# Binder swaps against low molecular weight phosphotyrosine protein phosphatase

The target was low molecular weight phosphotyrosine protein phosphatase.

Target sequence: MTVENNLPKVSVLFVCLGNYCRSPMAHAVFQEEVRKQGLEHLFDTIDSAGTGHWHVGSTPDSRTMQTLHSHGVKFHHIGRKLRKIDFDQFDYIFGMDHSNIRNIEKVRPKDSKARVLLFGEYRSPGVQRIVDDPYYGGDQGFEICYQQLIDFSKNFLESLK

Starting minibinder sequence: GEEELEELTKIFEKVVDEIFGELEKAIINAKFKSDEDKKHAKFLLMFAKSKLDNAFEAWKKSQ

The predicted pose of the binder on its target:
Amino acid sequence: MTVENNLPKVSVLFVCLGNYCRSPMAHAVFQEEVRKQGLEHLFDTIDSAGTGHWHVGSTPDSRTMQTLHSHGVKFHHIGRKLRKIDFDQFDYIFGMDHSNIRNIEKVRPKDSKARVLLFGEYRSPGVQRIVDDPYYGGDQGFEICYQQLIDFSKNFLESLK
Amino acid sequence: GEEELEELTKIFEKVVDEIFGELEKAIINAKFKSDEDKKHAKFLLMFAKSKLDNAFEAWKKSQ
């Protein structure tokens, strides 16, 4: 017998600098992995945000979308900035790199119970912990991010079972 | 040890925030041909700061 409908649902927020390249990709990859495993019932809200404002109101980087589409992942998102209320609404706030963690902690309310950590804490051995910002790089950087985010997503989901 | 690394981290964060804060102010006050050029300069500055933050963390772990 399962009691999933009676368990507290988990809310997850992915954060990077611009909510443009990395955190929208993490959002899409994680959401698709949840769907593939039939685990939607465990989650309340899955979302993404940026620590900066430069891409607020934009859809994700076209290279992020191309990478997702090449892997059969459909996704729609409008970039937004991390807000203090997110610390009340999300159980996990994942940064892509150490700079993200620093910027998240700068705005974190003192009494917040949200868990702020690198998504790469869920890496398999041999997978790089940090998701490098691919913005000024070539398309290969976006595929590398995708592969990391698939790995982290699967391991995080496993940790919740 | 860890106390020295913690103190160095505080100094690093303060200095980096001060330097990049001054550079951002300079970009805001500078004359650009377009708002898009100014926006891109701000983003490039913050991208560079992010790379510096991550390099510092990597250095700390190697200690």

All structures and binding effects described here came from computation, not experiment.

## S to V at position 50

The binder's S50, in helix 2, only grazed target S99. Swapping it for valine reduced predicted binding relative to the starting design. The mutant could not be placed reliably on the target, possibly because a branched side chain needed more room.

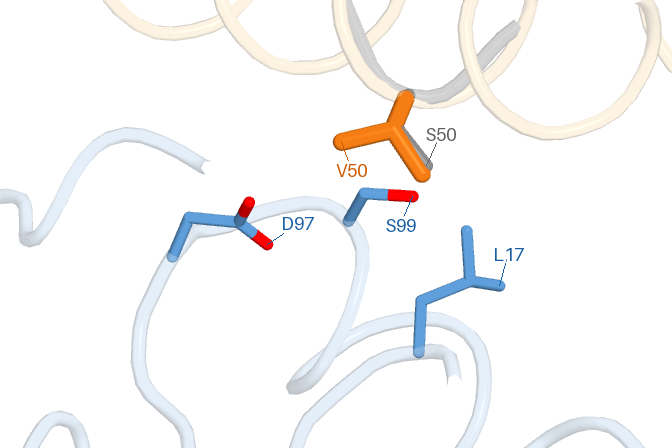
S to V at position 50, overlaid on the earlier pose, with the old side chain gray, the new one orange and target L17, D97 and S99 blue. Each close-up shows one of several predicted models, with close polar atoms joined by dashes; the text counts only contacts that most of the models share.

## N to D at position 54

The binder's N54 lay against target D97 and hydrogen-bonded to it and to the backbone of target H98. Aspartate here was predicted to be damaging. No dependable pose emerged, but replacing a hydrogen-bond donor with a negative charge probably suited the target's D97 poorly.

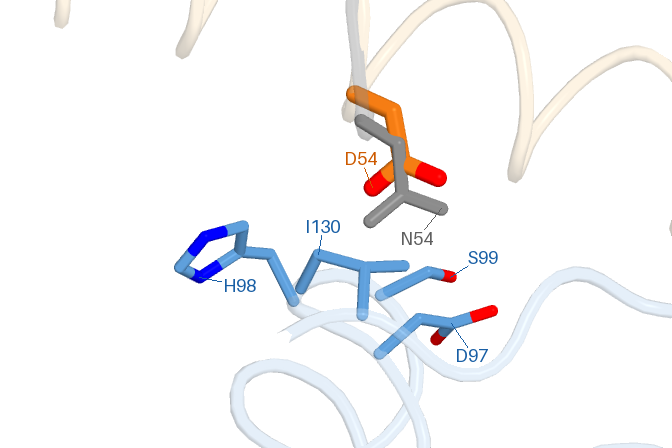
N to D at position 54, with target D97, H98, S99 and I130.

## F to L at position 47

The binder's F47 rested against target D133 and Y136. With leucine in its place, the modelled interface deteriorated. The pose was uncertain, though the smaller side chain may have covered less of this surface.

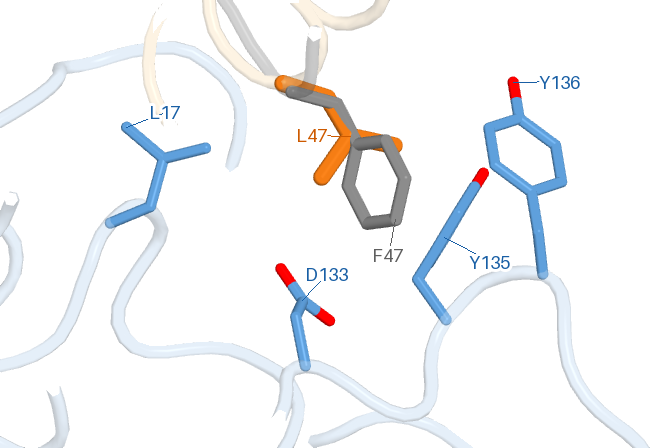
F to L at position 47, with target L17, D133, Y135 and Y136.

## E to Y at position 13 and D to E at position 53

The binder's E13, in helix 1, and D53, in helix 2, both lay against target R102 and formed salt bridges with it. D53 also touched and hydrogen-bonded to target S99. Predicted binding was greatly improved by the paired swaps, and this mutant became the current lead.

Y13 leaned on target R102 without a salt bridge, while E53 kept both its bridge and the contacts with target S99. Binder K51 gained a hydrogen bond to the backbone of target D133. An aromatic ring beside arginine or glutamate's longer reach could have helped, but neither swap was tested alone.

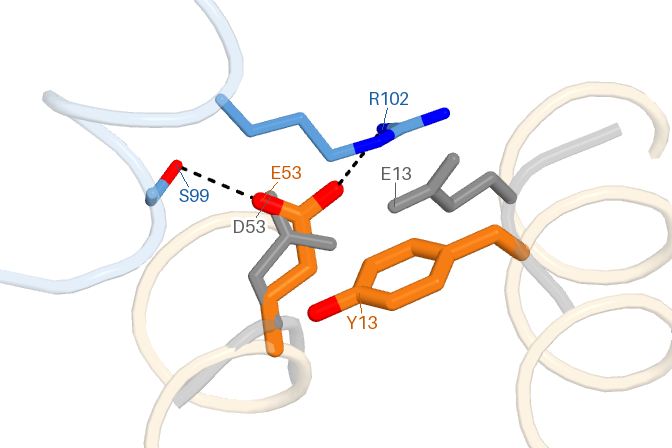
E to Y at position 13 and D to E at position 53, with target S99 and R102.

## F to K at position 47

In the current lead, F47 contacted target D133, Y135 and Y136. Lysine sharply reduced predicted binding. No trustworthy pose was found; a flexible, charged chain was probably a poor substitute for a ring beside the target's tyrosines.

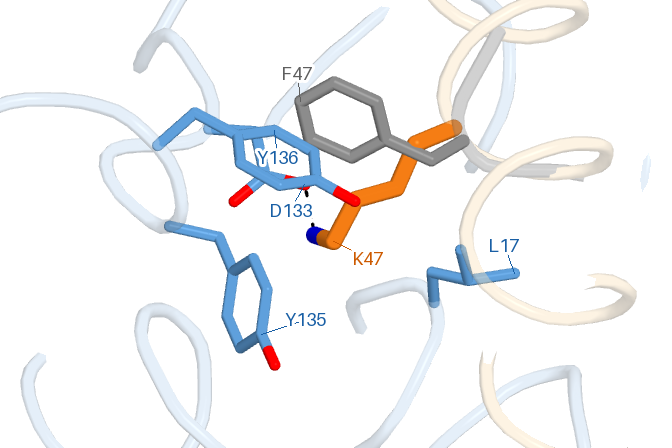
F to K at position 47, with target L17, D133, Y135 and Y136.

## F to R at position 47

Arginine replaced the same binder ring beside target D133, Y135 and Y136. The modelled interface deteriorated badly. R47 kept those neighbors, reached target L17 and formed a salt bridge with target D133. Binder S50 gained a hydrogen bond to target S99, while binder K51 lost its bond to the target backbone. The new charge pair apparently could not repay the cost of partly burying a charge.

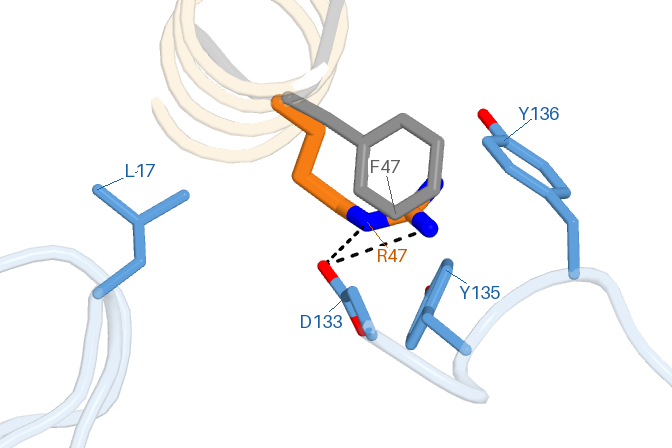
F to R at position 47, with target L17, D133, Y135 and Y136.

## N to Y at position 54

This mutant put tyrosine in place of the binder amide that bonded to target D97 and the H98 backbone. The swap was predicted to be highly damaging. Its pose was unresolved, but the bulky ring was unlikely to reproduce asparagine's close hydrogen bonds.

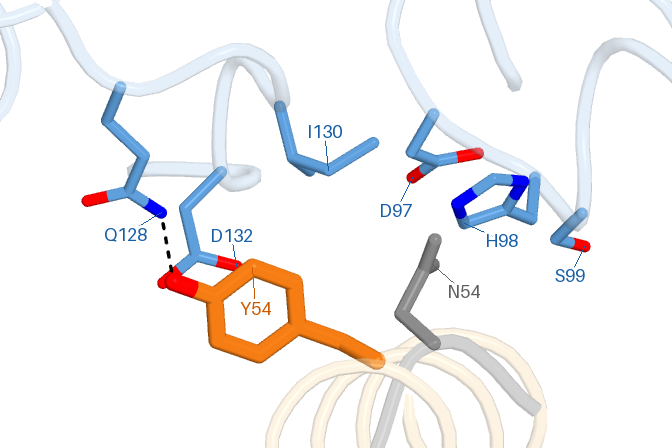
N to Y at position 54, with target residues including D97, H98 and S99.

## S to G at position 50

The current lead's S50 brushed target D97 and S99. Predicted binding was essentially unchanged with glycine, and serine stayed. G50 still skimmed target S99, binder K51 gained a salt bridge with target D132, and binder N54 reached target I130. Together with the valine result, this suggested that small size mattered more than the hydroxyl.

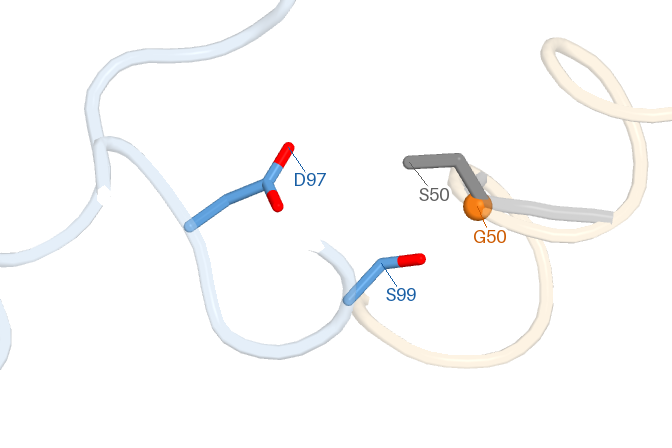
S to G at position 50, with target D97 and S99.

## M to Q at position 46

The binder's M46 sat against target L17 and W54. Glutamine was predicted to be tolerated, but was not carried forward. Q46 kept both contacts, perhaps because its length was similar. Binder S50 added a hydrogen bond to target S99, and binder N54 met target I130, without evident benefit.

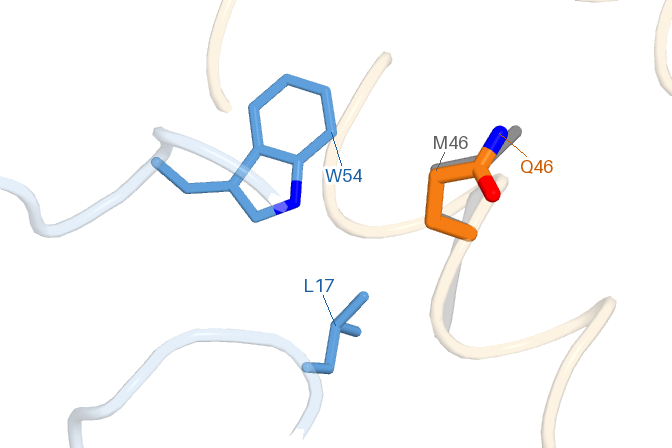
M to Q at position 46, with target L17 and W54.

## K to Q at position 49

The binder's K49 held a positive charge near the likewise positive target R102 and K106. With neutral glutamine, predicted binding was greatly reduced. Q49 made only glancing contact with target R102, and binder E53 no longer nestled against target S99. Lysine may have helped position E53, a helical turn away, but the contacts did not clearly explain so large a loss.

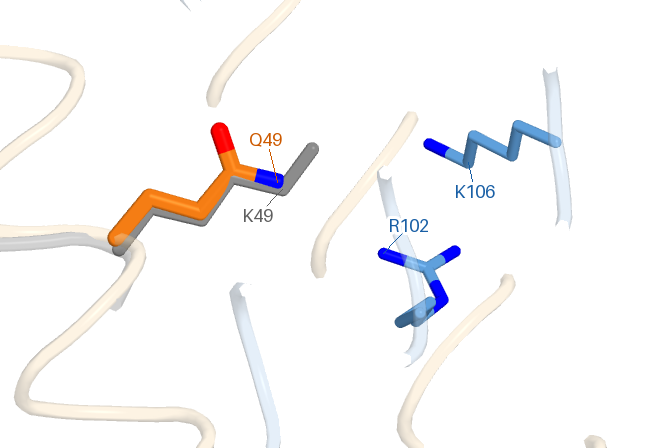
K to Q at position 49, with target R102 and K106.

## D to S at position 17 and K to Q at position 42

The binder's D17 formed a salt bridge with target R102, and its K42 lightly touched target W54. When both were swapped, the modelled interface deteriorated. S17 had no lasting target contact, whereas Q42 settled against target W54. Losing the salt bridge was a plausible cause, although the swaps were not separated.

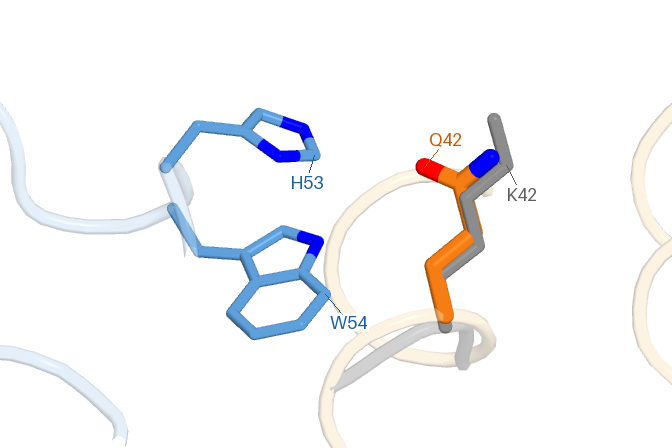
K to Q at position 42, with target H53 and W54.

## F to V at position 47

Valine took the place of binder F47, which spanned target D133, Y135 and Y136. This reduced predicted binding. V47 touched only target L17 and Y136, while binder L44 picked up target Y135. As with leucine, a smaller nonpolar group seemed unable to match the ring's coverage.

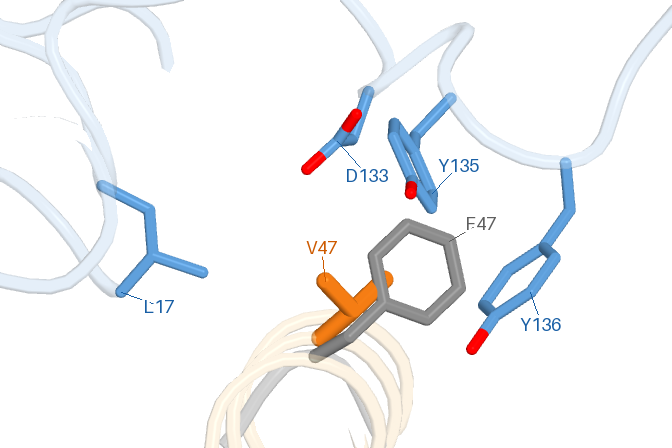
F to V at position 47, with target L17, D133, Y135 and Y136.

## E to Y at position 53 and N to V at position 54

The binder's E53 engaged target S99 and R102, while its N54 bonded to target D97 and the H98 backbone. Replacing both was predicted to be severely damaging. The mutant had no reliable pose. Removing the acid and the amide probably disrupted this polar network, with each swap's share unknown.

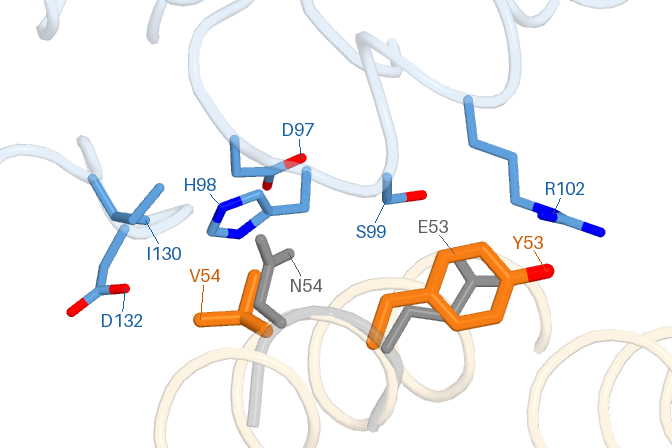
E to Y at position 53 and N to V at position 54, with target residues including D97, H98, S99 and R102.

## E to D at position 57 and K to L at position 61

The binder's E57 lay against target H98, and its K61 stood near the like-charged target R129. The modelled interface deteriorated steeply in this mutant. D57 still contacted target H98, which L61 just reached. Around target S99, binder S50 and N54 gained hydrogen bonds while binder E53 lost its close fit. The helix may have shifted, but neither swap could be singled out.

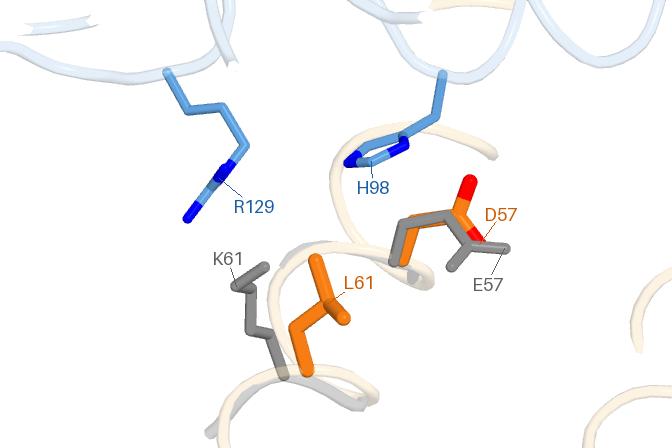
E to D at position 57 and K to L at position 61, with target H98 and R129.

## K to E at position 61

This swap reversed the charge of binder K61, near target R129. It was predicted to be advantageous, and the mutant became the current lead. E61 formed a salt bridge with target R129 and a hydrogen bond to target H98, while binder N54 gained contact with target I130. Turning repulsion into attraction was the likely benefit.

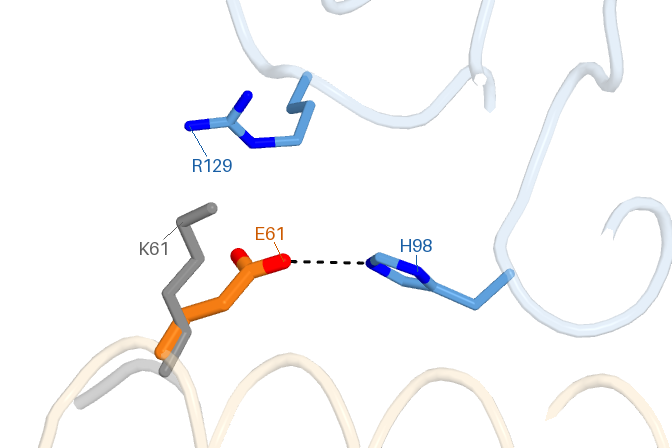
K to E at position 61, with target H98 and R129.

## K to F at position 42

The binder's K42 had only marginal contact with target W54. Phenylalanine left predicted binding about the same and was not kept. Its contact was equally faint, suggesting that the rings did not stack usefully.

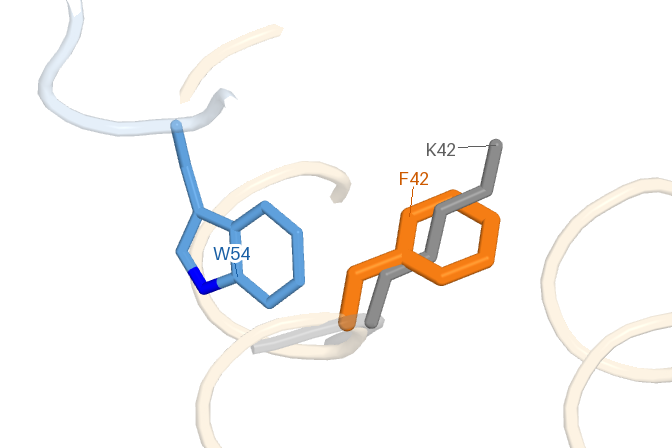
K to F at position 42, with target W54.

## E to H at position 53

The binder's E53 hydrogen-bonded to target S99 and paired with the charge of target R102. Predicted binding was strongly reduced by histidine. The new side chain preserved the contacts with target S99 but lacked the salt bridge, pointing to a need for negative charge.

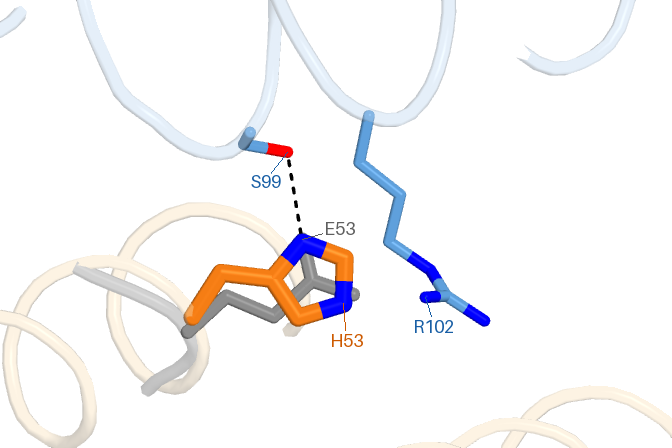
E to H at position 53, with target S99 and R102.

## E to A at position 53

Alanine trimmed away the binder glutamate that linked target S99 and R102. The swap was predicted to be very damaging. A53 made no persistent target contact, and a new hydrogen bond from binder S50 to target S99 apparently could not replace the acid's contribution.

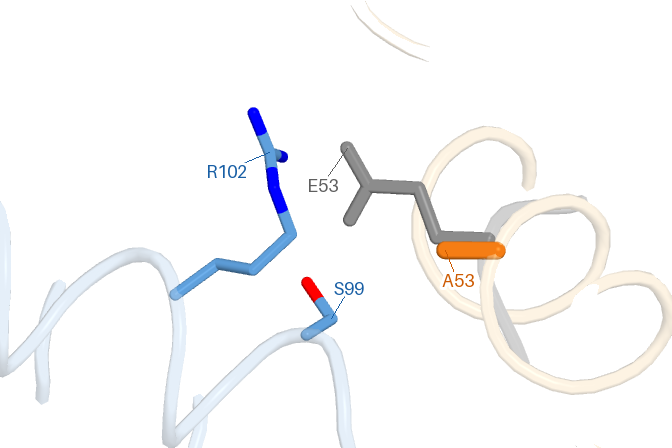
E to A at position 53, with target S99 and R102.

## K to G at position 42

Glycine removed the binder lysine side chain that skirted target W54. The modelled interface improved, making this mutant the current lead.

The G42 backbone hydrogen-bonded to target W54, binder E24 bonded to target H53 and W54, and binder D17 regained a salt bridge with target K106. In exchange, binder F43, M46 and K51 lost their respective contacts with target Y136, W54 and the D133 backbone. Glycine probably opened room for the tryptophan between the helices, which lysine, glutamine and phenylalanine would have occupied.

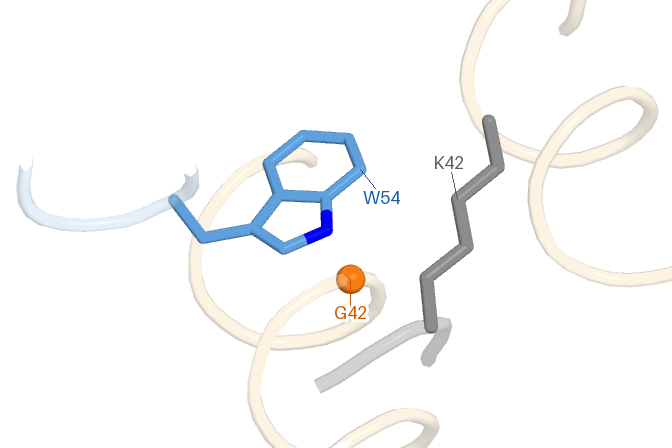
K to G at position 42, with target W54.

## The final design and what the predictions favored

The best design combined E to Y at position 13, K to G at position 42, D to E at position 53 and K to E at position 61. Its predicted binding was greatly improved over the start, and its interface was modelled with confidence.

Final sequence: GEEELEELTKIFYKVVDEIFGELEKAIINAKFKSDEDKKHAGFLLMFAKSKLENAFEAWKESQ

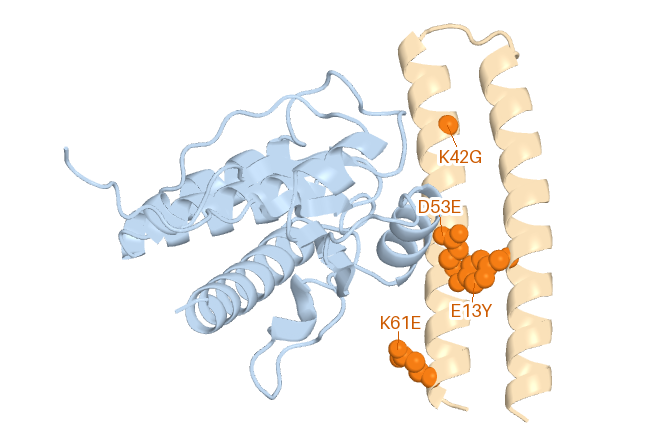
The final complex, with the target pale blue, the binder pale orange and side chains that differ from the start as orange spheres.

Against the target's loops, the predictions favored phenylalanine at binder position 47, beside target D133 and Y136, over smaller aliphatic or positive side chains. They preferred glycine at position 42, with binder E24, I27, I28, K38 and K39 surrounding target W54. Position 46 accepted methionine or glutamine.

Along the target's polar stretch from D97 to K106, they favored an acid at binder position 53 for target S99 and R102, asparagine at 54 for target D97 and the neighboring backbone, and a small residue at 50. Binder Y13, D17 and E57 had support only from paired swaps. Glutamate was preferred to lysine at 61, although the final model kept only its hydrogen bond to target H98, without the bridge to target R129.

The predictions argued against branching at binder position 50, losing the charge at 53, placing an acid or a bulky ring at 54, and swapping K49 for glutamine, however unfavorable that lysine's positive neighbors looked.